Client: The target is the transcription elongation factor SPT4 homolog from Saliceae, and its sequence is: MGSAAAQIPTSFGHELRACLRCRLVKTYDQFRESGCENCPFFKMDEDHERVVDCTTPNFTGIISVMDPSRSWAARWLRIGRFVPGCYTLAVSEALPEDLQNLCEDERVPYIPPKRV

My starting binder is an antibody Fv: VH: DVQLQESGPSLVKPSQTLSLTCSVTGDSVDNGYWSWIRKFPGNRLEYMGYVFLEGFTFYNPSLKSRISITRDTSKNQYYLDLNSVTTEDTATYYCANIANDYWGQGTLVTVSA VL: DIVLTQSPATLSVTPGNSVSLSCRASQSVSASLHWYQQKSHESPRLLIKYADLRESGIPSRFSGSGSGTDFTLSINSVETEDFGMYFCQQTKGWLTTFGGGTKLEIK

Predicted structure:
Amino acid sequence: MGSAAAQIPTSFGHELRACLRCRLVKTYDQFRESGCENCPFFKMDEDHERVVDCTTPNFTGIISVMDPSRSWAARWLRIGRFVPGCYTLAVSEALPEDLQNLCEDERVPYIPPKRV
Amino acid sequence: DVQLQESGPSLVKPSQTLSLTCSVTGDSVDNGYWSWIRKFPGNRLEYMGYVFLEGFTFYNPSLKSRISITRDTSKNQYYLDLNSVTTEDTATYYCANIANDYWGQGTLVTVSA
Amino acid sequence: DIVLTQSPATLSVTPGNSVSLSCRASQSVSASLHWYQQKSHESPRLLIKYADLRESGIPSRFSGSGSGTDFTLSINSVETEDFGMYFCQQTKGWLTTFGGGTKLEIK
Repeated sequence: MGSAAAQIPTSFGHELRACLRCRLVKTYDQFRESGCENCPFFKMDEDHERVVDCTTPNFTGIISVMDPSRSWAARWLRIGRFVPGCYTLAVSEALPEDLQNLCEDERVPYIPPKRV
Repeated sequence: DVQLQESGPSLVKPSQTLSLTCSVTGDSVDNGYWSWIRKFPGNRLEYMGYVFLEGFTFYNPSLKSRISITRDTSKNQYYLDLNSVTTEDTATYYCANIANDYWGQGTLVTVSA
Repeated sequence: DIVLTQSPATLSVTPGNSVSLSCRASQSVSASLHWYQQKSHESPRLLIKYADLRESGIPSRFSGSGSGTDFTLSINSVETEDFGMYFCQQTKGWLTTFGGGTKLEIK
């Protein structure tokens, strides 16, 4: 394994959230402690407002992806360049506008959800 | 809009099973957490449990031997079964998706002989 | 189980005045503490999530503060529509629990 894997949720408790940009699934506490491994520019570490703004509880499906660069599911989900971890198939909310602007400033891709 | 509506009997006899249905419109019960919560006389709220992705469930340990929460995605409904009820189970029962602040109106269930 | 103790049990206030409602946890819940309003014959309504984040559509006169074990819901310039029950809820533990509630009533 060439890169460090993201933290894996230890349970399907009330606090599971998905990153609105990369769809990584972790618990609220894991996002608060360590942020999103794929999206360090969100600076979720120790900032619960950033955790709440950059993640959502509204997601559909979970898959475990151990080699994202060679997984057809990871290519379909556009996570092939992300770290190994648990990912949701879809989120039903968009990233807030100011954080979408941050993604543009950081020159990283963001693909909004089609609708809910 | 997402709407949740409880349905079922308002009166149940002791030792029977309390069975309630939550009908959901505007969102799918196979996404996220779908919970039952009850409010006793005297305004004490108790989280009963949920059904989650792939049919995983969590139950309040105080109810674990008596409670079952299931769902039917084709009807977009989920259910509460509480076995062996007593008068102490008299409460208003809510179905809810707490993370999204979706709540039903609540249904009062009275357990009496 | 994490026990949430709300005080006072009843709070009488004249509209226009400000109030503070307390919620204390039996152990740290970090910021995973949420506030709900429930009026008579209605379902609960989320006001504040994660201690101090106001839910969309909630008037700015509602605010929350605290972390760990001591939390406060503040209502500046109470309006007549604000009367009802207020509950805190924690989601830090495996079992979510609620406080016993504070009734806000007109003086």

Where does it sit?

Consultant: The site centres on two target loops, S11 to L16 and P57 to G61, along with helical residues such as Y28, D29 and H48. All structures and outcomes here are computed predictions rather than measurements. Binder residues carry H: or L: for the heavy or light chain, target residues have no prefix, and numbering is sequential along each chain.

Client: What do H:N31V, H:G55E and H:A99S do together?

Consultant: They are predicted to stabilize the complex, and this becomes the working design. In CDR-H1, H:V31 trades a hydrogen bond to T60 for packing against N58 and F59, which suits a small nonpolar side chain. H:S99 lies against P57 as the alanine does, and H:55 has no lasting target contact either way. No single change can be credited.

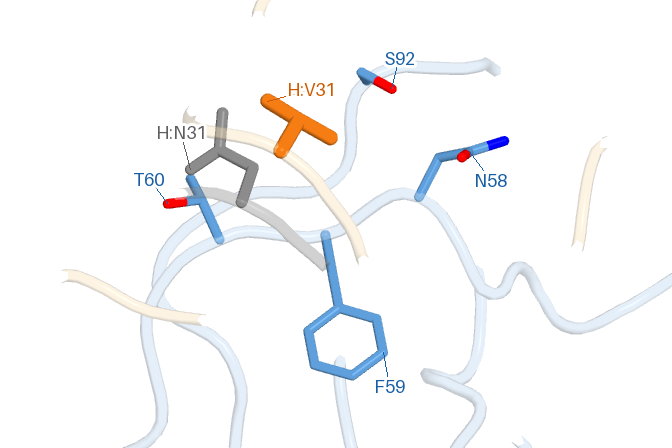
H:N31V beside N58, F59, T60 and S92, with the old side chain gray, the new one orange and target residues blue. These views use one predicted model apiece and draw its polar contacts as dashes; only those that persist from model to model count as bonds in the text.

Client: What about L:K92R?

Consultant: Predicted binding is about the same, so the working design stays. Either positive side chain in this CDR-L3 position forms a salt bridge with D29. Elsewhere, H:Y47 and L:T91 lose contacts with H14.

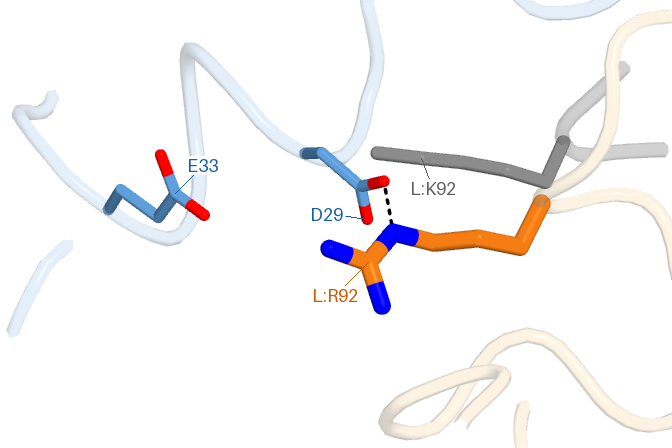
L:K92R with target residues D29 and E33.

Client: And H:V31N with L:W94S and L:T96I?

Consultant: The modelled interface holds roughly level, and none is kept. H:N31 hydrogen-bonds to S92 and the F59 backbone, perhaps offsetting its lost packing against F59. The small L:S94 gives up the tryptophan's contact with S11 and F12, while L:I96 meets H14 as the threonine does.

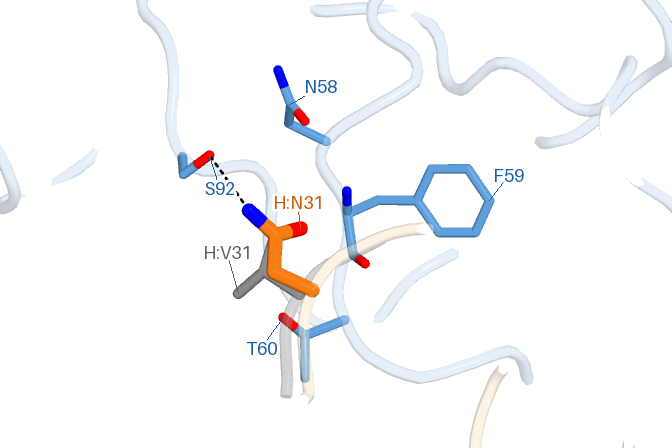
H:V31N among N58, F59, T60 and S92.

Client: How do H:F52Y and L:S32N fare?

Consultant: That design is a poorer predicted binder and is set aside. H:Y52 hydrogen-bonds to the backbone of F59 and G61, and L:N32 to D29. However, the ring's packing against F59 goes, as does the backbone hydrogen bond between H:G32 and F59. The new polar contacts may not repay what they displace.

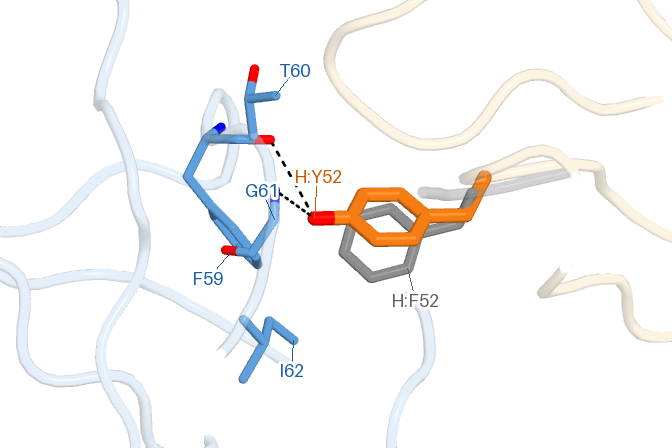
H:F52Y next to F59, T60, G61 and I62.

Client: Suppose H:L53N is combined with L:K92R.

Consultant: The modelled interface improves greatly, making this the working design. In CDR-H2, the leucine lies against T60, G61 and I62, whereas H:N53 only grazes G61. L:R92 keeps the D29 salt bridge and adds a backbone hydrogen bond to H14. Meanwhile H:Y33 leaves H14 to rest against E15 and F59 and bond to the L16 backbone. Since L:K92R alone is neutral, H:L53N or the pairing seems responsible, possibly by letting the heavy chain settle differently.

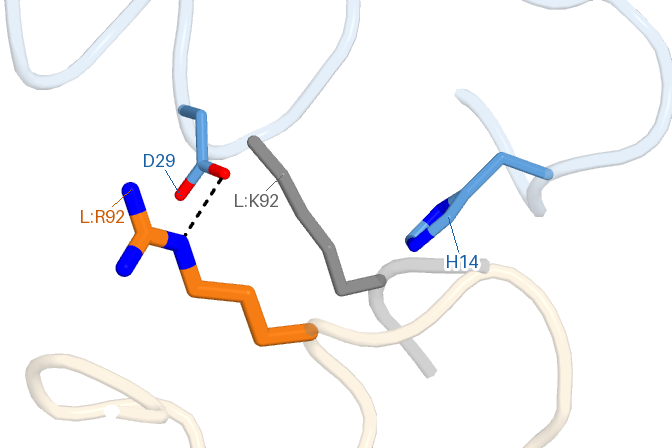
L:K92R with target residues H14 and D29.

Client: What happens with L:W94D?

Consultant: It is expected to help, and it joins the working design. The bulky tryptophan by now only brushes H14, while L:D94 hydrogen-bonds to S11 and H14 and fits against G13. A short hydrogen-bond acceptor appears to match this polar loop better.

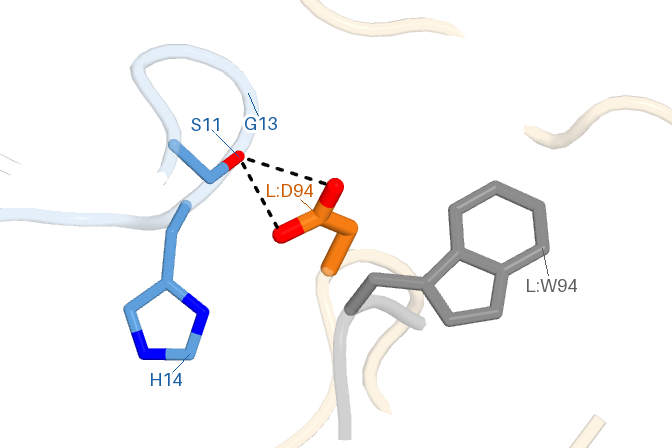
L:W94D beside S11, G13 and H14.

Client: And H:G32F?

Consultant: It is predicted to destabilize the complex severely, so glycine stays. The ring contacts N58 and F59, but the backbone bond to F59 disappears. Its neighbours suffer too: H:D30 loses T60, H:V31 loses F59, and H:Y33 loses E15. The added bulk probably disturbs the close fit of CDR-H1.

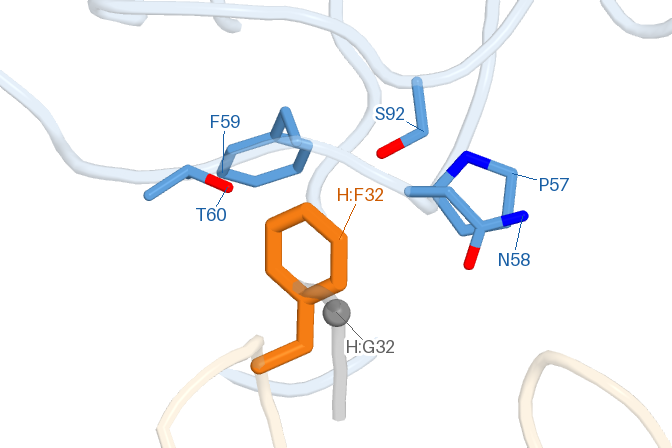
H:G32F with P57, N58, F59, T60 and S92.

Client: What of H:D30I, H:G32Q and L:S30R?

Consultant: This is a far poorer predicted binder, and it is dropped. In the working design, the backbones of H:D30 and H:G32 bond to T60 and F59 respectively, and L:S30 skims D29. The variant cannot be placed reliably, so there are no new contacts to explain the result. Losing the glycine is a plausible but unisolated cause.

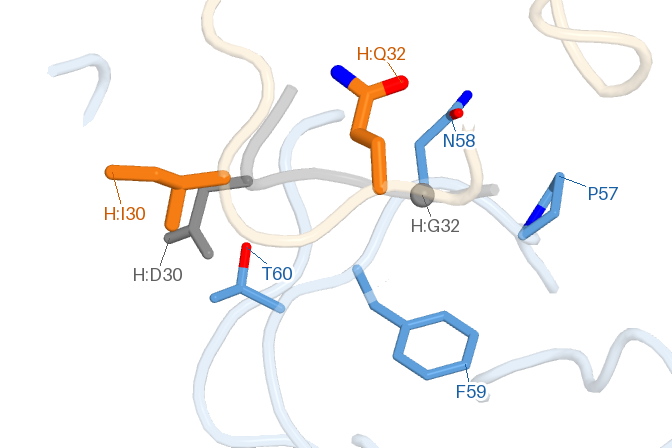
H:G32Q and H:D30I, laid onto the earlier design's pose, near P57, N58, F59 and T60.

Client: How does L:Y50W compare?

Consultant: It is expected to make little difference, and tyrosine is retained. Both aromatic rings in this CDR-L2 position lie against Y28 and V52. Tryptophan gives up the hydrogen bond to R17 but bonds to H48 through its backbone, while L:L53 loses its H48 contact. The shared packing may be what matters most.

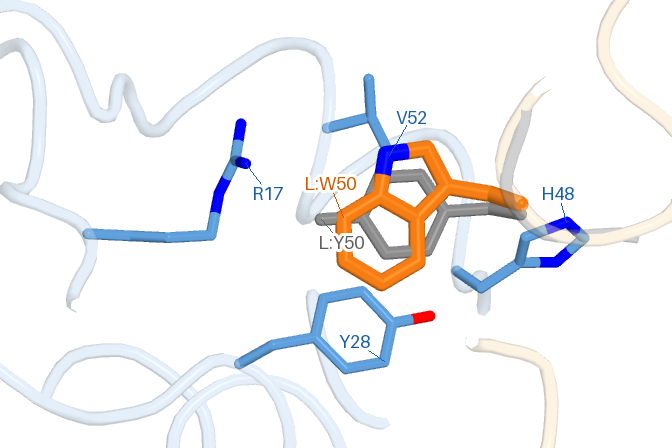
L:Y50W among R17, Y28, H48 and V52.

Client: What does H:Y33N do?

Consultant: The modelled interface deteriorates, so the change is not kept. Tyrosine spans E15 and F59 and reaches the L16 backbone, whereas the shorter asparagine only lies against H14. H:Y50 and H:S99 also lose their E15 contacts, and new contacts with H14 apparently do not compensate.

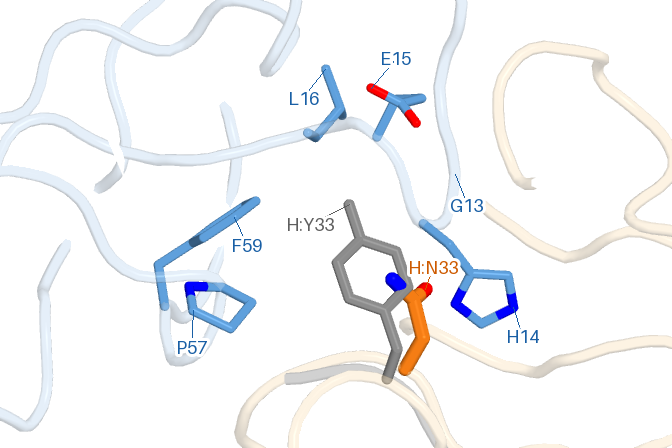
H:Y33N with H14, E15, L16 and F59.

Client: And L:D52S together with L:D94G?

Consultant: The pair is expected to hurt, and both aspartates stay. L:S52 loses the hydrogen bond to H48, and L:G94, lacking a side chain, loses those to S11 and H14. Each change removes a carboxylate paired with a histidine, and either could account for the decline.

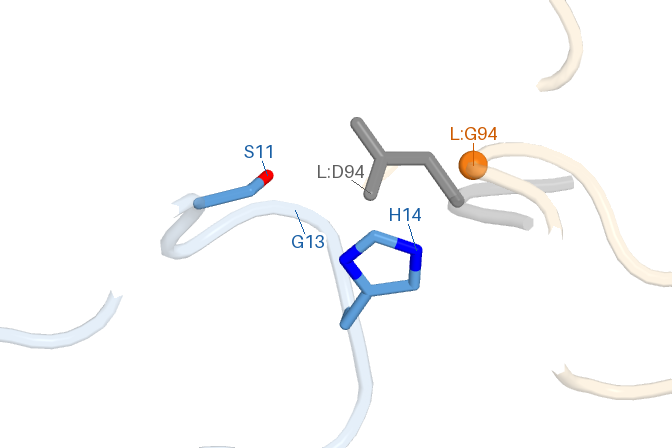
L:D94G beside S11, G13 and H14.

Client: What about H:Y33E with L:G93A?

Consultant: The modelled interface deteriorates sharply, and the working design stands. H:E33 makes only glancing contact with H14, forfeiting the tyrosine's hold on E15, L16 and F59, and its negative charge may be unwelcome near E15. H:Y50 also loses E15, and L:Y50 loses R17. L:93 hardly meets H14 before or after, though its change cannot be ruled out as a contributor.

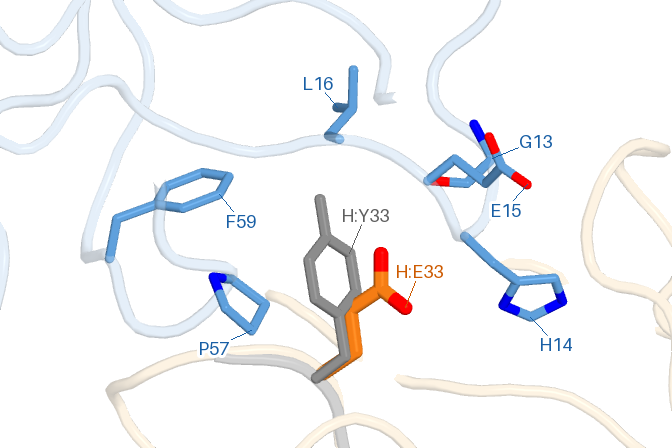
H:Y33E with H14, E15, L16 and F59.

Client: How does H:G32S fare?

Consultant: It is predicted to destabilize the complex greatly and is discarded. Serine keeps the backbone bond to F59 and even adds a hydrogen bond to the P57 backbone, so its own contacts do not explain the loss. Next door, however, H:Y33 shifts from E15 and L16 toward G13 and H14. Phenylalanine at H:32 also costs H:Y33 its E15 contact, suggesting that even a small side chain here unsettles the tyrosine.

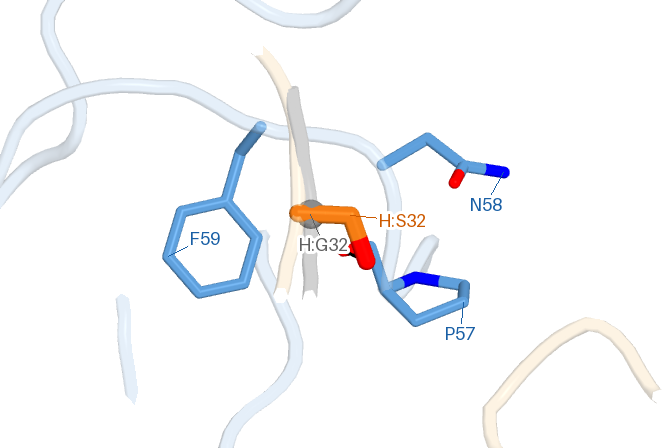
H:G32S next to P57, N58 and F59.

Client: What follows from H:D30R, H:N100G and L:D94R?

Consultant: They give a much poorer predicted binder, so none carries forward. H:R30 loses the backbone bond to T60, and H:G100 in CDR-H3 loses the bond to N58. L:R94 offers only a backbone bond to H14 in place of the aspartate's contacts with S11, G13 and H14. H:Y33 again leaves E15 and L16. The cost cannot be divided among the changes.

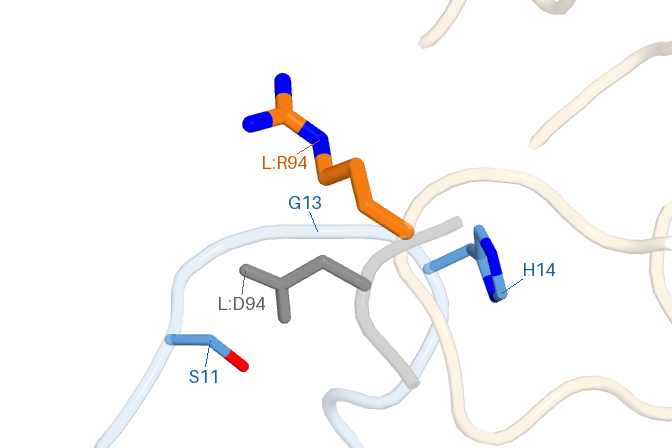
L:D94R beside S11, G13 and H14.

Client: And L:D52E with L:R92L?

Consultant: Together they are expected to hurt, leaving the working design unchanged. L:E52 keeps the charge but loses the H48 hydrogen bond, so length may matter there. The uncharged L:L92 cannot form the D29 salt bridge, and the backbone bond to H14 goes too. H:Y33 also loses its E15 and L16 contacts.

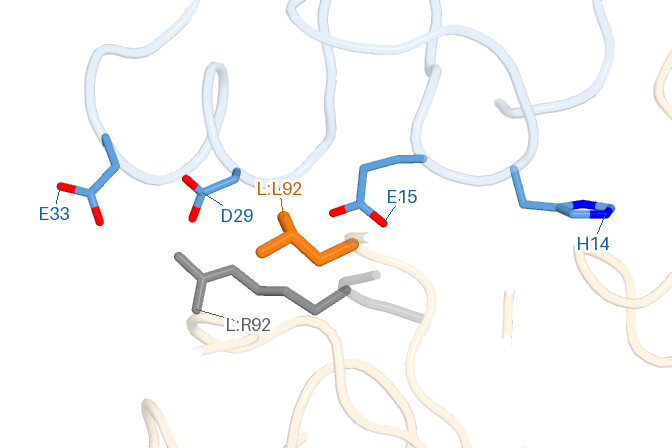
L:R92L with H14, E15, D29 and E33.

Client: Which design is best overall?

Consultant: The one carrying H:N31V, H:L53N, H:G55E, H:A99S, L:K92R and L:W94D, a far better predicted binder than the start, with a confidently modelled interface. Its sequence is: VH: DVQLQESGPSLVKPSQTLSLTCSVTGDSVDVGYWSWIRKFPGNRLEYMGYVFNEEFTFYNPSLKSRISITRDTSKNQYYLDLNSVTTEDTATYYCANISNDYWGQGTLVTVSA VL: DIVLTQSPATLSVTPGNSVSLSCRASQSVSASLHWYQQKSHESPRLLIKYADLRESGIPSRFSGSGSGTDFTLSINSVETEDFGMYFCQQTRGDLTTFGGGTKLEIK

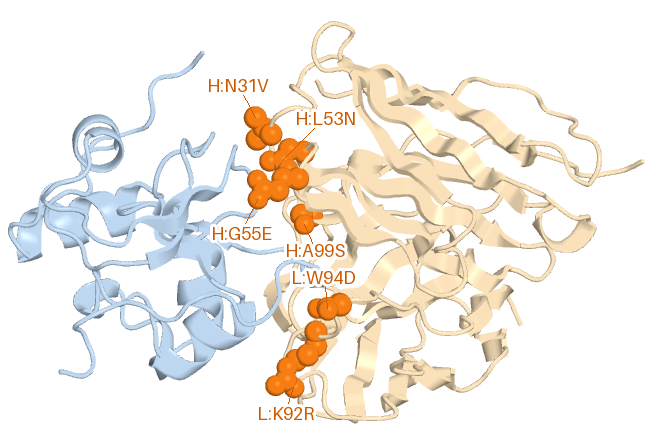
The whole final complex, with the target pale blue, the binder pale orange and side chains that differ from the start as orange spheres.

Client: So what does this target want from a binder?

Consultant: On the heavy chain, the predictions favor glycine at H:32, bonded to the F59 backbone, and tyrosine at H:33, bridging the two target loops. Around them, H:V31 and the aromatic H:Y50, H:F52, H:F56 and H:F58 supply packing, while H:S99 and H:N100 bond to E15 and N58, though none of these is tested alone. At H:53, asparagine is favored over leucine, at least alongside L:R92.

On the light chain, they favor aspartate at L:94 for S11 and H14, and accept either tyrosine or tryptophan at L:50 against Y28 and V52. Combined changes also point, less firmly, to a positive residue at L:92 facing D29 and aspartate at L:52 facing H48.

They disfavor adding a side chain at H:32, putting a shorter polar one at H:33, or removing the light chain's charged contacts. An extra hydrogen bond does not appear to pay when it pulls CDR-H1 out of its fit.